User: My target is a putative acetyltransferase from Comamonadaceae: MKVEVATPEDAAEIAALGRLLHDTSSYADIPYNEAKVATLMQHLTKGGDNVVFVVRRDGAIVGGIAGSVAPQWFSDELLGYEFSFFVEPSARHSGAAVKLLLAFKSWCKARGAKKVRIGITTGIHEELTGKFYRRMGFQDAGTLFQLEV
My starting design is a 92-residue minibinder: MSYLDELMAMSDDELKKVFDEAVETIKKDGGISSFSLDQLKGLLQVMTDPDNEAAKEDLKIAESLPNDESRIQYLFEAMRELLELEDYVQVF

Co-folded model of the target and the binder:
Amino acid sequence: MKVEVATPEDAAEIAALGRLLHDTSSYADIPYNEAKVATLMQHLTKGGDNVVFVVRRDGAIVGGIAGSVAPQWFSDELLGYEFSFFVEPSARHSGAAVKLLLAFKSWCKARGAKKVRIGITTGIHEELTGKFYRRMGFQDAGTLFQLEV
Amino acid sequence: MSYLDELMAMSDDELKKVFDEAVETIKKDGGISSFSLDQLKGLLQVMTDPDNEAAKEDLKIAESLPNDESRIQYLFEAMRELLELEDYVQVF
């Protein structure tokens, strides 16, 4: 499996994979708008301060990480942000997630980011998801709270 | 010359092939017997970045063990566990 920078031509395939993964995820109760995701991926894949890395197996995308580098609201210091990080079940245990995260970290560093921030927002398997990120060198950076309204 | 030095001297394409082969070996029953201690040290650092503090801690823990068989077992299991934790990488 090879990590590559996605292009706008990949946007529809990424969005379609996202639908399949969404339907079996902890987010399945939130409607997935595939056309909206494809439009976002087309934007993020045009370069600049955004990137989408993908891994392919037999020509098909089996995982990806999308994110950006931007200054914090109070500083010129740059921070890397992840928007989406996904791996198809068949590509898990293959190093796909490890490769994607390393590529994103390296990309953020090369663009001058001082930190990379990735959130755990599902509330499911938080301990084990957190263990993955700590094994990859991340530290706890805070807690996210949610209120139904 | 350490195995890490060999890995760091490889082209990106060569390193990706070595990484993929190591992953397949880690997944196999008995795959632990295919690795030397020096190979596991190098692979762990490349798989998680040489600057990774968690990887540095794993190397310190392995060094504290009484013999090379124990050190190999520890590092192999650390890498196998990392691959298994990919199950918990969340979508969005």
How does it sit on the target?

Reply: The structures and binding changes here all come from computer prediction, not measurement. The binder's helix 5 lies against the target's R92 to V98 stretch and the helix bearing L128, K131, F132 and R135. Binder helix 2 reaches target M1, S94, V98 and K99, while the binder's tail extends toward target L21, F85 and T122. I'll call the best design so far the template.

User: Any binding benefit from K27T?

Reply: No predicted benefit, and no harm. Binder position 27, in helix 2, only grazes target H93 as either lysine or threonine, so the lost length and charge seem to matter little. The tail's F92 gains a contact with target G18, but the template stays.

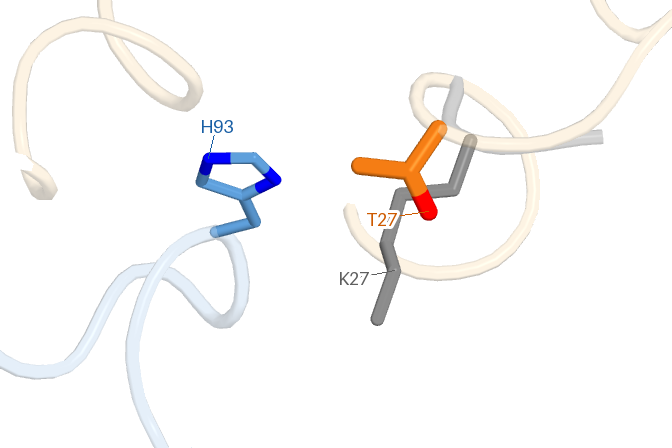
K27T beside target H93, with the old side chain gray, the new one orange and target residues blue. The close-ups each come from a single predicted structure, whose polar contacts are dashed; a bond that most other predictions lack is treated as absent in the text.

User: What's the effect of A78I, L85F and E86I together?

Reply: Negative, and strongly so in the prediction. All three sit in helix 5. In the template, A78's backbone hydrogen-bonds to target R135, L85 rests against target L128, K131 and F132, and E86 hydrogen-bonds to the target backbone from H93 to V98. The candidate cannot be placed reliably, so its contacts are unknown. Added bulk or the lost carboxylate could be responsible, but no mutation can be singled out.

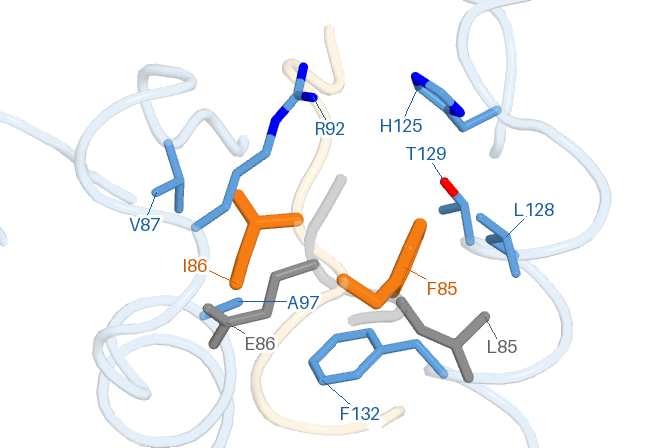
E86I and L85F, with target residues including R92, A97, L128 and F132.

User: Is a candidate with V23A, E86M and Q90G better, worse or the same as the template?

Reply: Far worse, as modelled, and again without a trustworthy placement. In the template, V23 in helix 2 touches target S94, and Q90 in the tail touches target T122. Both are trimmed here, while methionine cannot reproduce E86's hydrogen bonds. Replacing E86 is common to both rejected combinations, which makes it a suspect without isolating it.

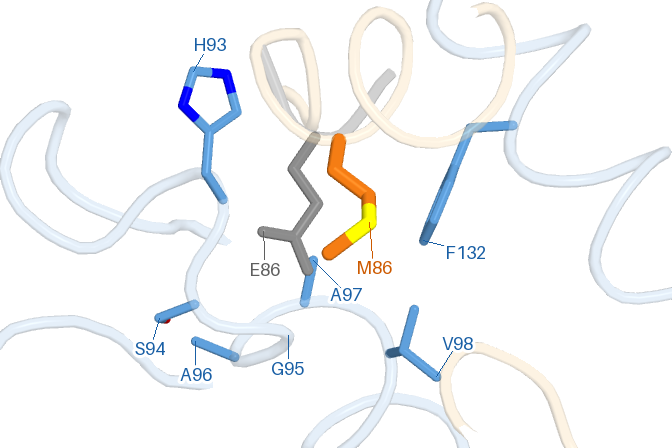
E86M, with target H93 to V98 and F132.

User: Does the A78G candidate show enhanced affinity?

Reply: Yes, predicted affinity is enhanced. The hydrogen bond from this helix 5 position to target R135 uses the binder's backbone, so it survives, and binder L82 now also leans on R135. Glycine usually costs a helix some stability, but removing the methyl group may let the arginine settle closer. This becomes the template.

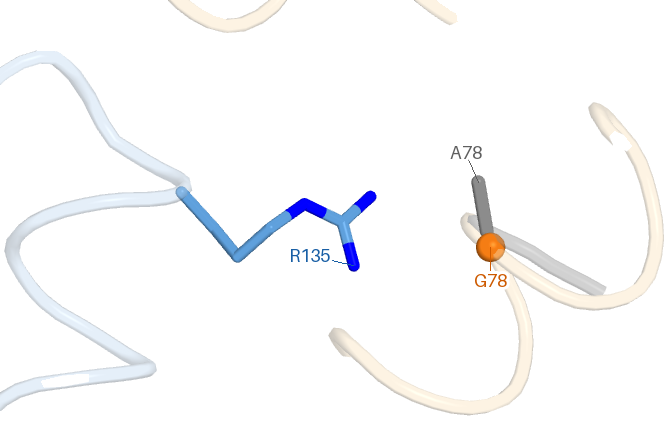
A78G beside target R135.

User: Is binding impaired by E86D?

Reply: Yes, severely impaired in the prediction. Binder E86 hydrogen-bonds to the target backbone all along H93 to V98, whereas aspartate keeps just the bond to G95 and a contact with A97. Binder L83 also loses target H93, and Y88 no longer nestles against target T129. Backbone NH groups where a loop enters a helix often cradle an anion, and aspartate, one carbon shorter, probably cannot reach far enough in. The template keeps glutamate.

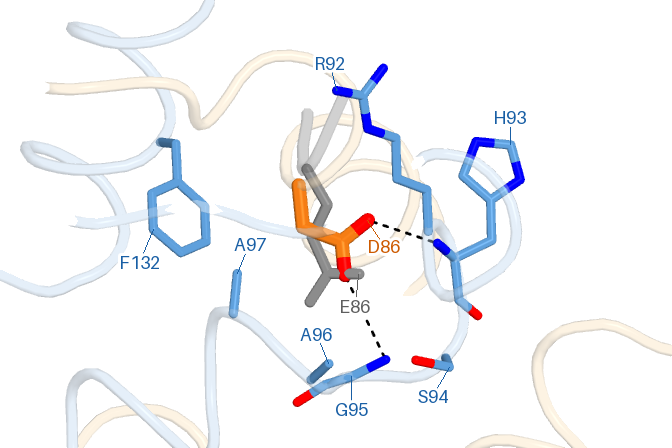
E86D, with target R92 to A97 and F132.

User: After K16N, how well does this binder bind?

Reply: Probably much better than before. K16, in helix 2, only brushes target K2, whereas asparagine hydrogen-bonds to target K99. Binder D13 also gains a salt bridge with K2, and F19 a contact with target V98. A likely reading is that a positive charge is unwelcome near these target lysines, and a neutral hydrogen-bond acceptor lets the helix engage. K16N joins the template.

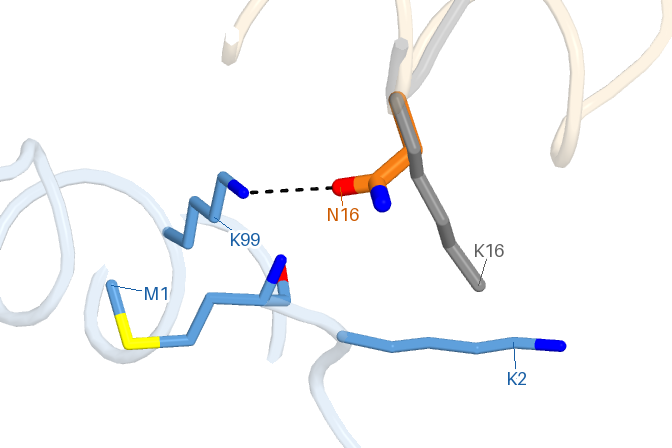
K16N, with target M1, K2 and K99.

User: Any binding benefit from Y88I?

Reply: None. It's a predicted liability. At the end of helix 5, Y88 lies against target H125, L128 and T129. Isoleucine keeps the latter two and the backbone hydrogen bond to T129, but misses H125. Binder V91 also loses its backbone pairing with target F85. The long, flat ring appears to cover this surface better than a short, branched side chain, so tyrosine stays.

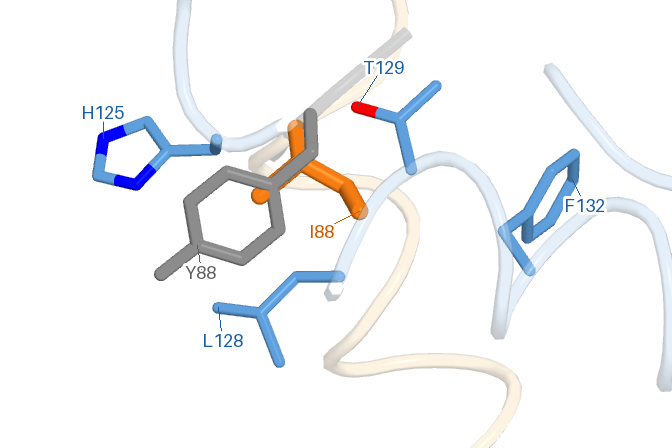
Y88I, with target H125, L128, T129 and F132.

User: What do M47Y, G78A and Q90E do to binding?

Reply: Negative, by the prediction. In helix 3, Y47 turns a glancing contact with target V98 into a firm one, and in the tail E90 does likewise with target T122. However, A78 barely reaches target R135, which G78 hydrogen-bonds, and binder F19 loses target G95, V98 and K99. Undoing the helpful glycine may contribute, or tyrosine may displace F19, but the effects cannot be separated. None is kept.

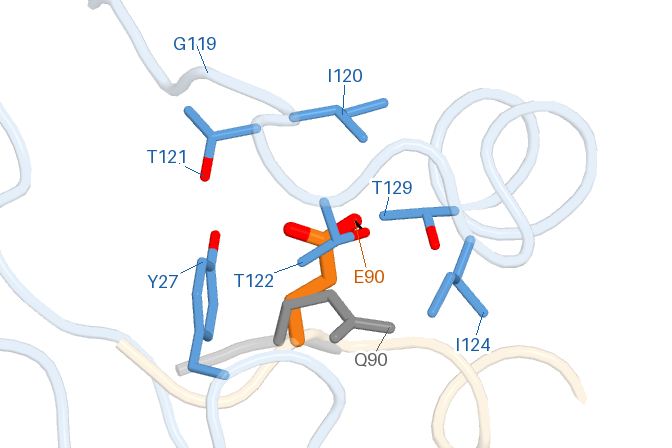
Q90E, with target residues including Y27, T121, T122 and T129.

User: With L44W, D49G and L82Q, is binding better, worse or the same?

Reply: Predicted to be better. In helix 3, W44 rests on target R135, which leucine hardly reaches. In helix 5, Q82 gives up leucine's contacts with target V98 and M136, but hydrogen-bonds to R135 and the backbone of target F132 while lying against both. G49 forfeits a salt bridge with target K105, yet in the same loop P50's backbone now bonds to K105 and D51 pairs with target K109.

An aromatic face and an amide both suit arginine, and glycine may let the loop rearrange. The credit is shared, and all three enter the template.

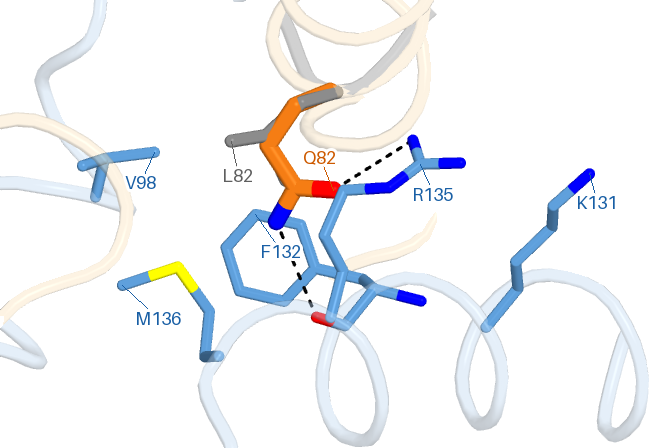
L82Q, with target V98, K131, F132, R135 and M136.

User: Does F92Y enhance affinity over the template?

Reply: No, predicted affinity is comparable. The binder's last residue rests against target Y27 with either ring, and the added hydroxyl finds no new partner. The template keeps phenylalanine.

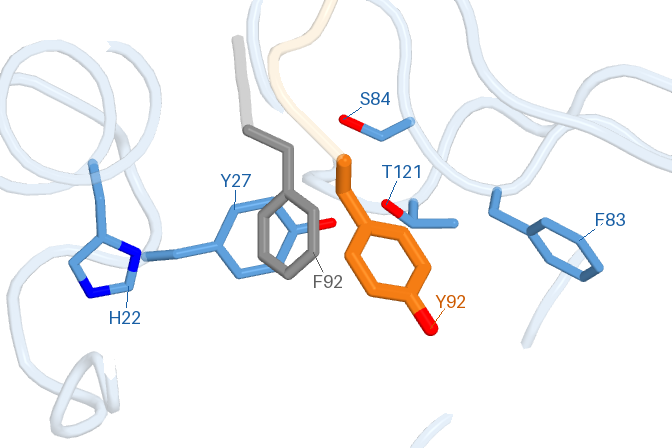
F92Y, with target H22, Y27, F83, S84 and T121.

User: Does L85T impair binding?

Reply: Yes, it is computed to be impaired. From helix 5, leucine spans target L128, K131 and F132, while threonine reaches only F132. Binder N52 loses target G137 and E86 loses target R92, though F19 regains target G95 and V98. A small polar side chain probably leaves this greasy patch underfilled, so leucine stays.

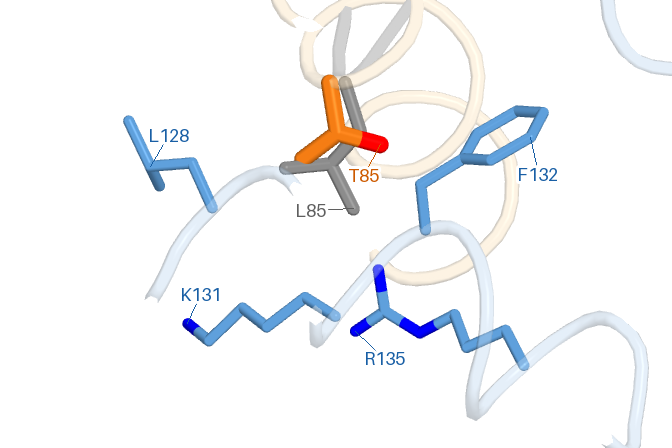
L85T, with target L128, K131, F132 and R135.

User: How well does the binder bind after E86Q?

Reply: Probably less well than before. Glutamine matches glutamate's length, but keeps hydrogen bonds only to the backbone of target H93 and G95, losing those to S94, A96, A97 and V98. Its amide is uncharged and swaps an acceptor oxygen for a donor, which should suit a cluster of NH groups less well. Reach alone seems insufficient, and the mutation is dropped.

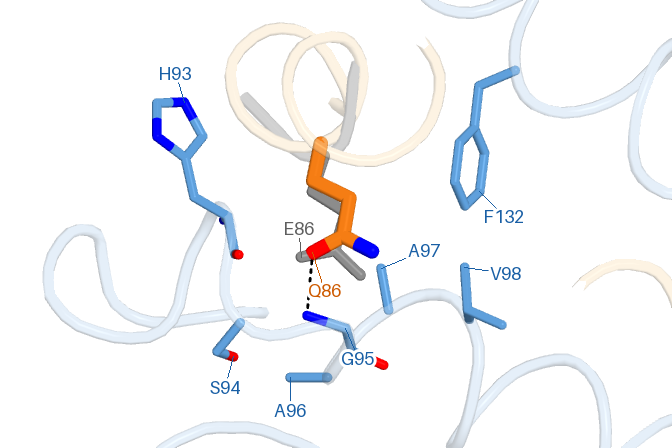
E86Q, with target H93 to V98 and F132.

User: Any binding benefit from Q82W?

Reply: None. It's a large liability in the prediction. Tryptophan touches target V98, F132, R135 and M136, as the original leucine does, but sacrifices glutamine's hydrogen bonds to F132 and R135. Binder P50 also loses its bond to target K105. The lost polar bonds, the much greater bulk, or both may explain it. Q82 stays.

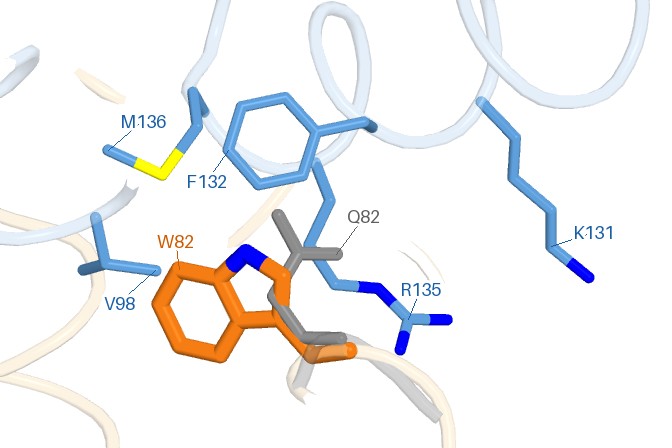
Q82W, with target V98, K131, F132, R135 and M136.

User: What's the effect of E86N?

Reply: Negative, by a wide predicted margin. Asparagine merely touches target R92, with none of glutamate's hydrogen bonds to the H93 to V98 backbone, and binder L83 loses target H93. Being both shorter and neutral, it lacks both properties this site appears to need. The template is unchanged.

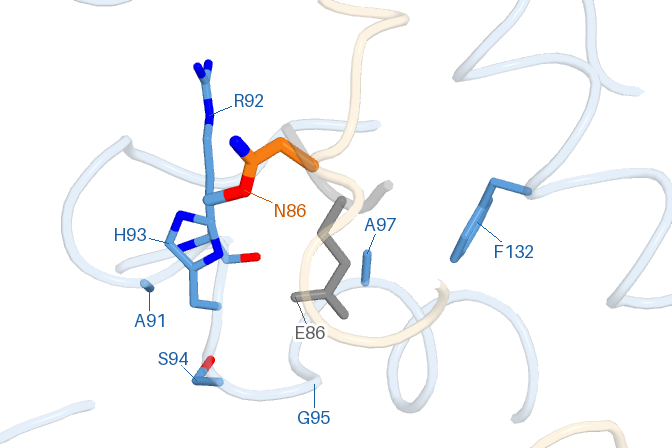
E86N, with target A91 to G95, A97 and F132.

User: On the current template, is E86D better, worse or the same?

Reply: Predicted to be worse, though less drastically than on the earlier template. Aspartate touches target A97 and keeps a backbone hydrogen bond only to target H93, with no contacts changing elsewhere. The mutations adopted since may cushion the loss, but charge without reach still seems inadequate. Glutamate stays.

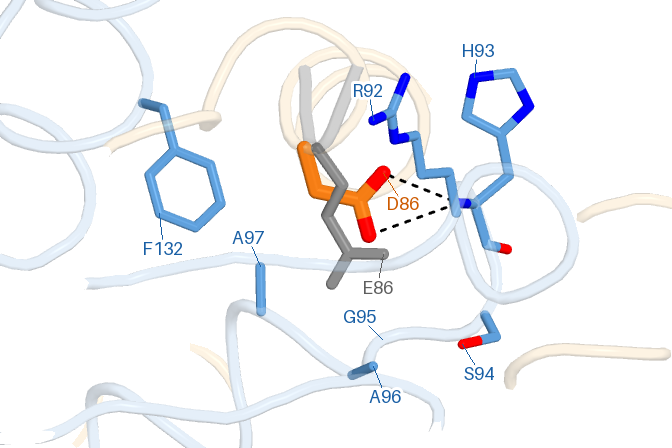
E86D on the current template, with target R92 to A97 and F132.

User: Which design is best overall?

Reply: The template carrying K16N, L44W, D49G, A78G and L82Q, which has a confidently modelled interface and is predicted to bind far better than the start.
Its sequence is: MSYLDELMAMSDDELNKVFDEAVETIKKDGGISSFSLDQLKGLWQVMTGPDNEAAKEDLKIAESLPNDESRIQYLFEGMREQLELEDYVQVF

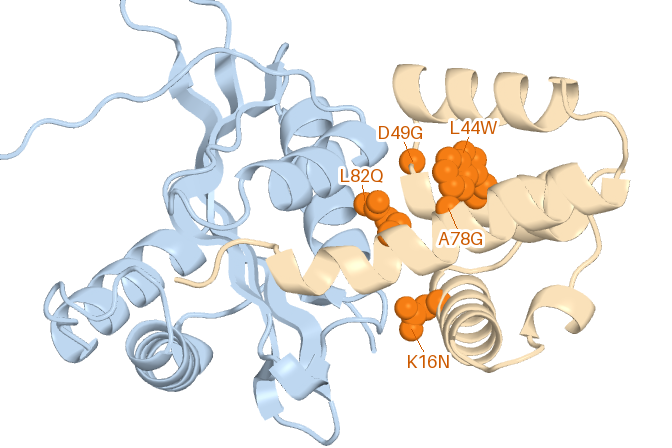
The final complex, with the target pale blue, the binder pale orange and side chains that differ from the start as orange spheres.

User: What does this target want from a binder?

Reply: Above all, the predictions favor glutamate at binder position 86, with the length and charge to engage the target backbone from H93 to V98. Beside it, they favor leucine at 85 and tyrosine at 88 to cover target H125, L128, K131 and F132.

Around target R135, they favor glycine at 78 and the hydrogen-bonding glutamine at 82. Tryptophan at 44 and glycine at 49 belong to the favored design, though neither is tested alone. Near target K2 and K99, they favor neutral asparagine over lysine at 16, with acidic D13 and D20 supplying salt bridges. Positions 27 and 92 tolerate the swaps tried.

The predictions argue against shortening or neutralizing E86, putting smaller branched side chains at 85 or 88, and placing a bulky aromatic at 82.